The target was a DUF433 domain-containing protein from the Bacteroidota/Chlorobiota group.

Target sequence: MPNVNFTGFNRIVADPEYCDGQPRIEGTRITVGAILSYLAGGMNVEQIVQAYPKLSSGDVYEAIAFAAAHFRDRYLPLKLTPAAA

Starting nanobody, numbered sequentially along the chain: EVQLVESGGRLVRTGGSLRLSCAASGDISSINFMGWFRQAPGKEREVVAEIDSRIGETWHADFVKGRFTISRDNAKNTVYLQMNSLKPEDTAVYYCAADENGGLYDDYDHWGQGTQVTVSS

A model of the two together, with the target as the first chain:
């Protein structure tokens, strides 16, 4: 199944087969939303990557950046285009 | 070692309801995801629903949305699949599965024995 990348976020993909199409870290079922929830629950980056060995610290920071961009897009009409991998 | 025991599969009529249970035991502190999969005869195993065990976030396959709901009782280390509006197409062996790593569906490490659900017309 081909993954669909988001422009500017090469580690973040979405497709309907995984996580109801929610943005996730490539090669994992760990969504951007889940990463934000881990942080909000009090985990730091080191704790997250130890608990989820498929993630790097870079993945966590990319998830944060994606969420920031997506949050602004929610208030402005900006389309996230599916990327051909 | 992680052990998963499913229960609740049986014969039901079209339109009926059924709740499956999966009790997890053993070294479960490292389990990050649990899910329900199903396999009908001659078909590949497919994901039905998943839950992130840390935050309780759930995901459901499109073919069950609005009809099936995954849930978890953290105190009992048990996940459930509430199955409503059952159709003959839902006939399958349903498997509980658990995953430590958060990889893709082929990375689920722990599987129950399966429980048969049969939906008659």
């Amino acid at each position: 199944m081909p993954n669909v990348n988001f422009t500017g976020f090469n580690r973040i993909v979405a497709d309907p087969e995984y996580c109801d199409g929610q943005p996730r870290i490539e090669g994992t079922r760990i969504t951007v939303g889940a990463i934000l929830s881990y942080l909000a629950g009090g985990m730091n980056v080191e704790q997250i990557v130890q608990a989820y060995p498929k993630l790097s610290s870079g993945d966590v920071y990319e998830a944060i950046a994606f969420a920031a961009a997506h949050f602004r897009d929610r208030y402005l009409p900006l389309k996230l285009t599916p990327a051909a991998a | 070692e992680v052990q998963l025991v499913e229960s609740g599969g049986r014969l039901v009529r079209t339109g009926g309801s059924l709740r499956l249970s999966c009790a997890a035991s053993g070294d479960i502190s490292s389990i990050n995801f649990m899910g329900w999969f199903r396999q009908a005869p001659g078909k590949e195993r497919e994901v039905v629903a998943e839950i992130d065990s840390r935050i309780g976030e759930t995901w459901h396959a499109d073919f069950v949305k609005g009809r099936f709901t995954i849930s978890r009782d953290n105190a009992k280390n048990t996940v459930y699949l509430q199955m409503n509006s059952l159709k003959p197409e839902d006939t399958a062996v349903y498997y509980c599965a658990a995953d430590e790593n958060g990889g893709l569906y082929d990375d689920y490490d722990h599987w129950g024995q399966g429980t048969q659900v049969t939906v008659s017309s």

All structures and effects on binding were computed, not measured, and reflect how a predictive model judged each interface.

The first variant changed the binder's Arg54 to Leu and Leu104 to His. Predicted affinity was lower than for the starting design, which remained the reference. Arg54, in CDR2, had lain against target Tyr38, Met43 and Tyr52 and hydrogen-bonded to Tyr52, while Leu104, in CDR3, had rested on target Tyr18, Gly27 and Thr28. The variant could not be placed reliably, and either replacement might have been responsible.

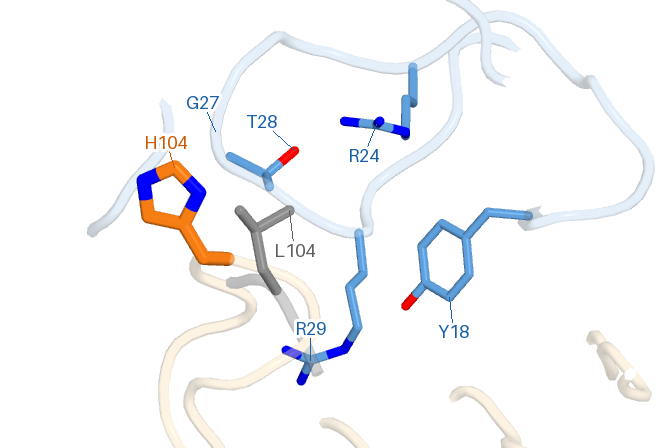
Leu104 to His beside target Tyr18, Gly27 and Thr28, with the old side chain gray, the new one orange and target residues blue. In every panel, a dashed line is a polar contact in that particular model; the description keeps to bonds found in a majority of the models.

With Ile55 to Pro, Leu104 to Arg and Tyr105 to Pro, the modelled interface deteriorated. Ile55 of CDR2 had covered Ala34, Ser37 and Tyr38 on a target helix, and Tyr105 of CDR3 had met target Tyr18 and Arg29. The new contacts were uncertain, but prolines could have distorted the loops, and arginine brought charge to a position that had supplied nonpolar packing.

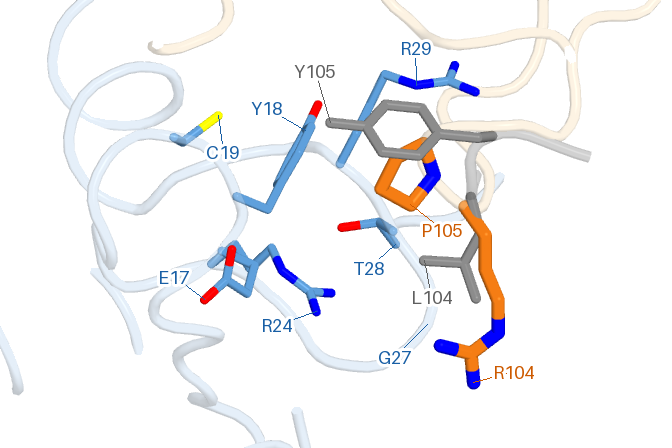
Leu104 to Arg and Tyr105 to Pro, near target Glu17, Tyr18, Thr28 and Arg29.

Combining Phe33 to Met, Gly102 to Leu and Leu104 to Trp lowered predicted affinity. In the reference, Phe33 of CDR1 leaned on target Arg29 and Ile30, and Gly102 of CDR3 formed a main-chain hydrogen bond with Arg29. No dependable binding geometry emerged, perhaps because larger CDR3 side chains obstructed this close approach.

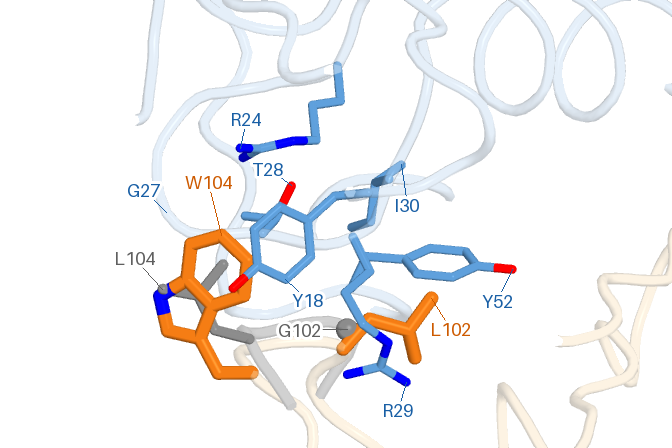
Leu104 to Trp and Gly102 to Leu, with target Tyr18 and Gly27 through Ile30.

Ile55 to Asp was paired with Tyr105 to Pro, and predicted affinity was much lower. Aspartate put a charge where isoleucine had offered the target helix a hydrocarbon surface. Proline removed both the aromatic ring and the hydroxyl that had bonded to the backbone of target Glu17. Both were plausible costs, although the variant's placement was unresolved.

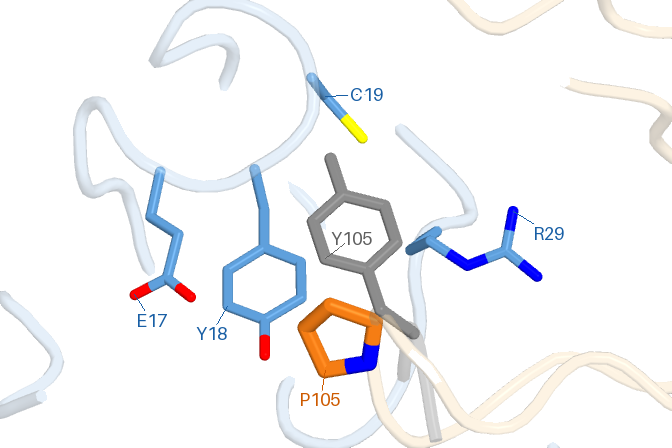
Tyr105 to Pro, overlaid on the reference complex near target Glu17, Tyr18 and Arg29.

The replacements Phe33 to Gly and Asn101 to Asp made the modelled interface deteriorate sharply, leaving no trustworthy arrangement. Glycine had no side chain to take over the ring's packing against target Arg29 and Ile30. Asn101 of CDR3 had touched target Lys54, where an acid might seem suitable, but any attraction was insufficient to rescue the pair.

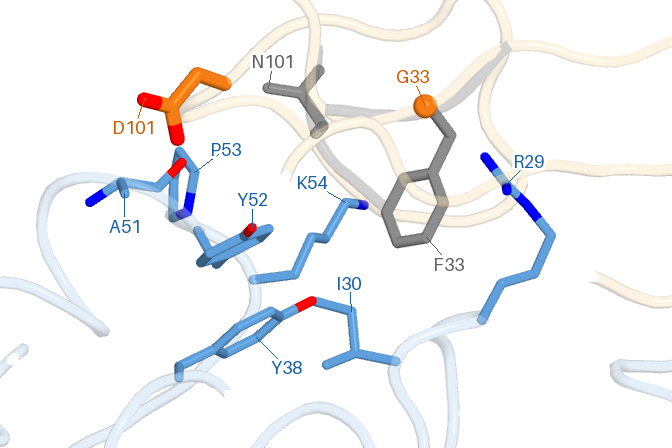
Phe33 to Gly and Asn101 to Asp, superimposed on the reference with target Arg29, Ile30 and Lys54.

A variant carrying Phe33 to Leu and Asp52 to Gly had far lower predicted affinity. Leucine kept hydrophobic character but gave up the flat ring beside target Arg29, while glycine deleted the CDR2 carboxylate that had hydrogen-bonded to target Tyr38. The complex was poorly defined, and the two effects could not be separated.

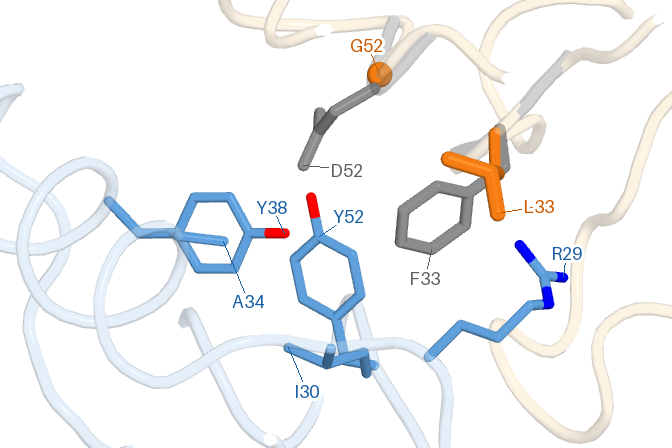
Phe33 to Leu and Asp52 to Gly, overlaid on the reference beside target Arg29, Ile30 and Tyr38.

After Asn32 to Phe and Tyr108 to Glu, the modelled interface deteriorated severely. Asn32 of CDR1 had bonded to the backbone of target Ala51 and touched Tyr52; Tyr108 of CDR3 had given target Arg29 both packing and a hydrogen bond. New contacts could not be assigned, but phenylalanine may have been too bulky, or glutamate's charge a poor substitute for an aromatic surface.

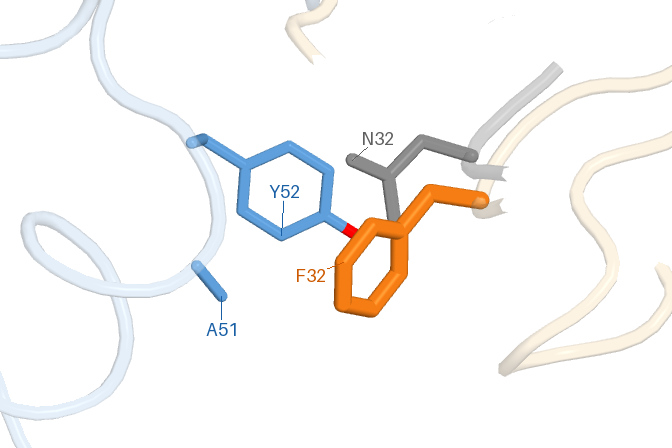
Asn32 to Phe beside target Ala51 and Tyr52.

Glu57 to Ile together with Tyr105 to Asn gave lower predicted affinity. Glu57 of CDR2 had only grazed target Thr31 and Ala34, whereas Tyr105 had engaged Glu17, Tyr18 and Arg29. Loss of the tyrosine's ring and reach was therefore the likelier cause, though the model was too uncertain to confirm it.

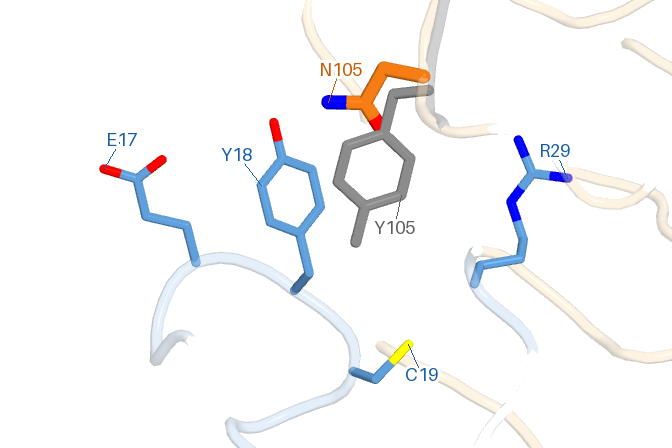
Tyr105 to Asn among target Glu17, Tyr18, Cys19 and Arg29.

When Asn32 to Pro accompanied Tyr105 to Pro, the modelled interface deteriorated. The original residues had hydrogen-bonded to the target backbone at Ala51 and Glu17, respectively. Proline cannot donate such bonds and also restricts loop shape, which may explain why no clear binding mode appeared.

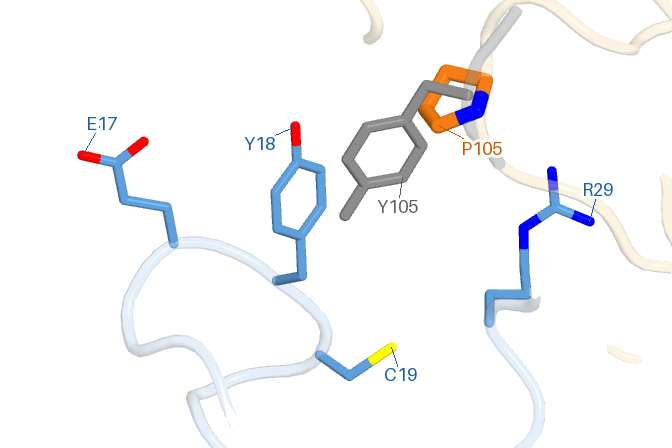
Tyr105 to Pro with target Glu17, Tyr18, Cys19 and Arg29.

The next variant combined Glu57 to Thr, Gly103 to Lys and Tyr108 to Arg. Its predicted affinity was much lower. The backbone of Gly103, in CDR3, and the side chain of Tyr108 had both held target Arg29. Placing positive charges around that arginine probably introduced repulsion, although the resulting geometry remained unknown.

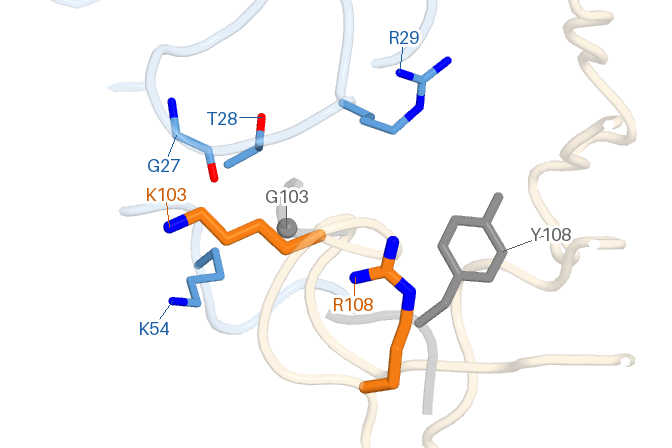
Gly103 to Lys and Tyr108 to Arg near target Thr28, Arg29 and Lys54.

With Asp52 to Glu, Glu100 to Leu and Asn101 to Arg, predicted affinity was higher, and this variant became the reference. Glu52 kept the hydrogen bond to target Tyr38, packed against that residue and also bonded to target Tyr52, presumably because its extra methylene extended the acid's reach. In CDR3, position 100 exchanged a glancing contact with target Ala51 for one with Pro53. Arg101 lay along target Pro53 and Lys54, where asparagine had met only Lys54. The gain belonged to the three replacements as a set.

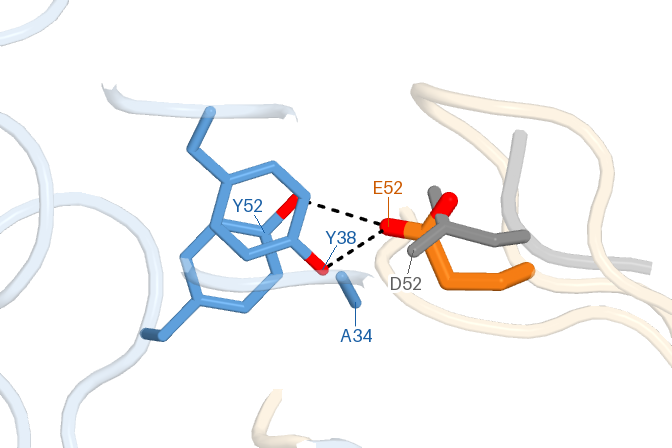
Asp52 to Glu beside target Ala34, Tyr38 and Tyr52.

On this background, Gly103 to Ser, Leu104 to Val and Tyr108 to Phe caused the modelled interface to deteriorate greatly. All three original residues had hydrogen-bonded to target Arg29, those at 103 and 104 through their backbones. The replacements reduced backbone freedom, shortened the side chain facing target Tyr18 and removed a hydroxyl. No reliable complex resulted, suggesting that even modest changes can add up in this region.

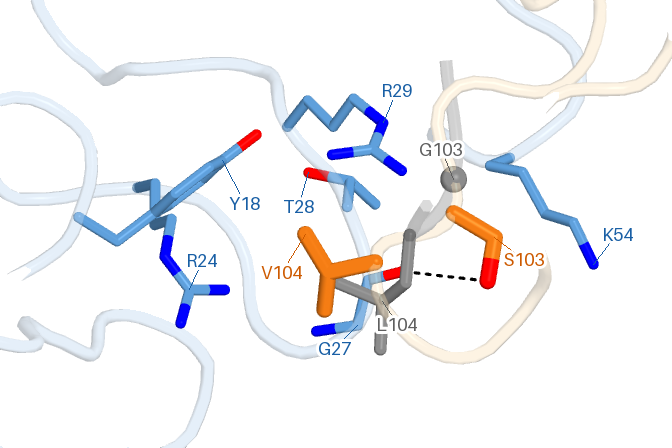
Leu104 to Val and Gly103 to Ser with target Tyr18, Gly27, Thr28 and Arg29.

Gly102 to Asp and Tyr105 to Trp left predicted affinity far lower than that of the reference. Gly102 had paired with the main chain of target Arg29, and Tyr105 had fitted against Tyr18 and Arg29. The variant's position was uncertain; aspartate may have disfavored the loop conformation, or the larger indole may not have fitted.

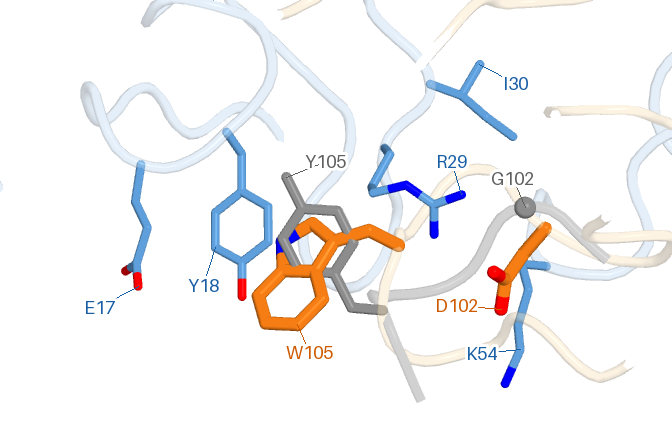
Tyr105 to Trp and Gly102 to Asp, superimposed on the reference near target Tyr18, Arg29 and Ile30.

For Ile55 to Ser with Leu104 to Glu, the modelled interface deteriorated markedly. Hydrophobic side chains had occupied both sites, one against the target helix around Ala34 and the other against target Tyr18, Gly27 and Thr28. Polar groups are costlier to withdraw from water, a possible reason that the variant found no convincing fit.

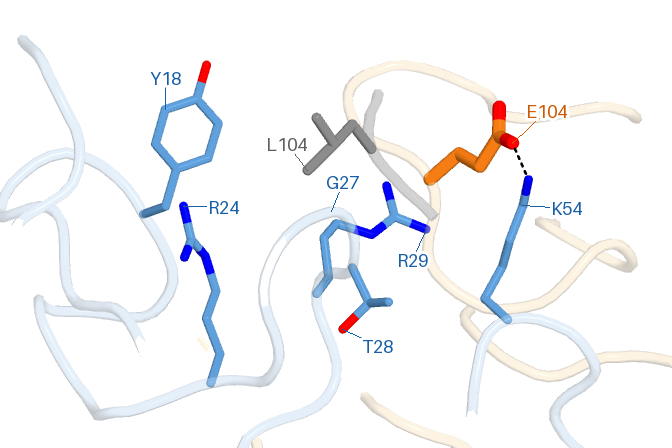
Leu104 to Glu near target Tyr18, Arg24, Gly27 and Thr28.

Changing Gly102 to Trp and Gly103 to Glu produced much lower predicted affinity. These adjacent glycines had brought the CDR3 backbone within hydrogen-bonding distance of target Arg29. Although the new arrangement could not be established, side chains here probably crowded the target loop or altered the binder's turn.

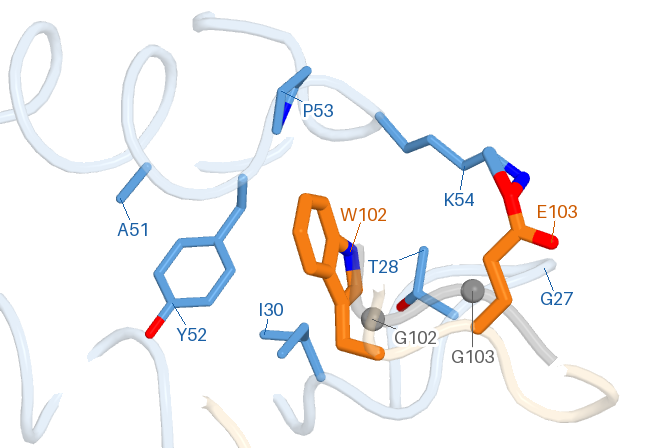
Gly102 to Trp and Gly103 to Glu with target Gly27, Thr28, Ile30 and Lys54.

Trp59 to Asn was combined with Tyr108 to Trp. The modelled interface improved, and both replacements passed into the reference. Trp59 of CDR2 had contacted target Cys19 and Asp20, hydrogen-bonding to the latter, whereas Asn59 touched only Cys19. Trp108 preserved aromatic packing against target Arg29 but lost the tyrosine's hydrogen bond. The contacts did not explain the improvement.

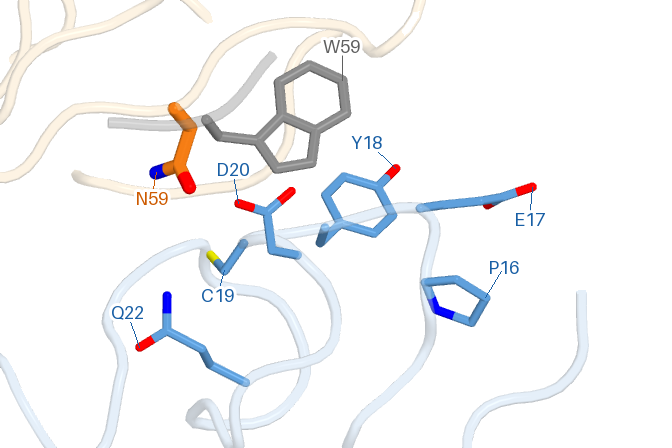
Trp59 to Asn beside target Tyr18, Cys19, Asp20 and Gln22.

A variant with Glu52 to Ile and Trp108 to Glu showed a steep fall in predicted affinity and no well-defined complex. Isoleucine could not reproduce the acid's hydrogen bonds to target Tyr38 and Tyr52, and glutamate removed the aromatic surface beside target Arg29. This agreed with earlier losses at both positions, though neither had been changed alone.

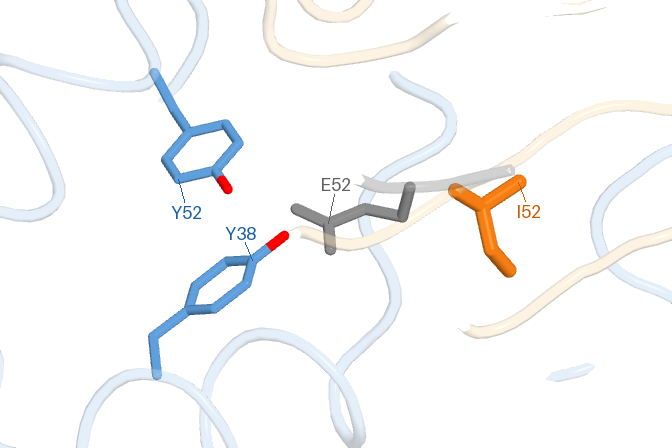
Glu52 to Ile, overlaid on the reference with target Tyr38 and Tyr52.

Asn32 to Leu and Trp108 to Tyr gave higher predicted affinity, and both were kept. Leu32 still rested against target Tyr52, a suitable partner for a nonpolar side chain, but gave up the bond to the Ala51 backbone. The restored Tyr108 regained its hydrogen bond to target Arg29. Elsewhere, the backbone of binder Leu104 recovered a bond to Arg29, while binder Arg54 lost its packing against target Tyr52. Firmer engagement of Arg29 may have contributed, but neither replacement was isolated.

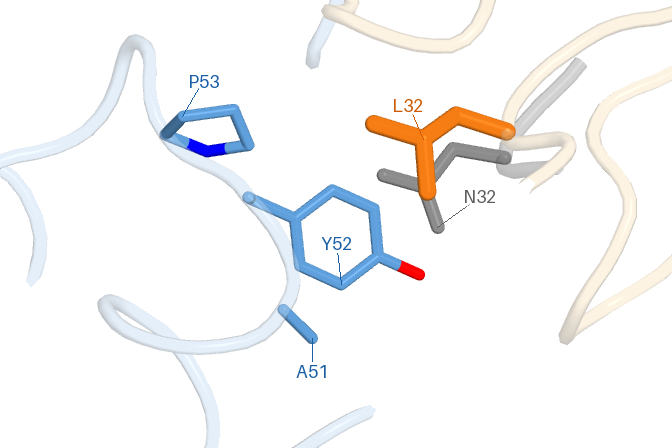
Asn32 to Leu beside target Ala51, Tyr52 and Pro53.

This variant was the best overall, with a confidently modelled interface and much higher predicted affinity than the starting design. It carried Asn32 to Leu, Asp52 to Glu, Trp59 to Asn, Glu100 to Leu and Asn101 to Arg.

Final sequence: EVQLVESGGRLVRTGGSLRLSCAASGDISSILFMGWFRQAPGKEREVVAEIESRIGETNHADFVKGRFTISRDNAKNTVYLQMNSLKPEDTAVYYCAADLRGGLYDDYDHWGQGTQVTVSS

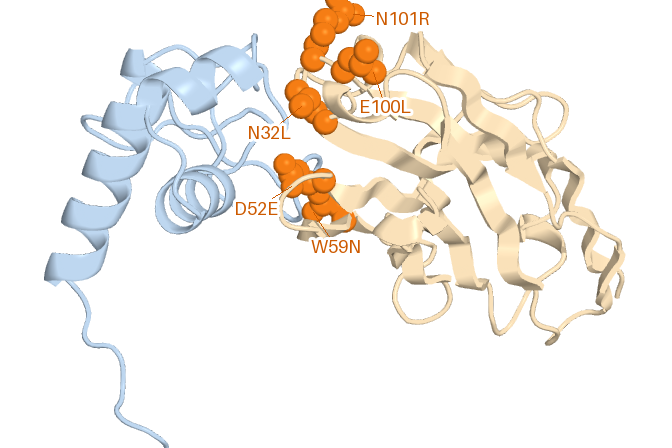
The final complex, with the target pale blue, the binder pale orange and side chains that differ from the start as orange spheres.

Taken together, the predictions favored a binder that enclosed target Arg29. Binder Glu50 and Asp99 supplied salt bridges, aromatic residues at 33, 105 and 108 supplied packing, and Gly102, Gly103 and Leu104 supplied backbone hydrogen bonds. Around this center, the preferred design placed hydrophobic Ile55 against the target helix and Leu104 against target Tyr18, with Glu52 and Arg54 engaging target Tyr38 and Tyr52 and Leu32 alongside. Binder Lys65 and Asp107 paired with target Asp20 and Lys54, respectively, although none of the salt-bridging residues was varied.

Binder positions 32, 59, 100 and 101 accommodated change, and 108 accepted tyrosine or tryptophan. Because replacements always came in groups, the cautions apply to combinations: the predictions disfavored those that added side chains at 102 or 103, removed the acid at 52 or the rings at 33 or 105, or put charged groups at 55, 104 or 108.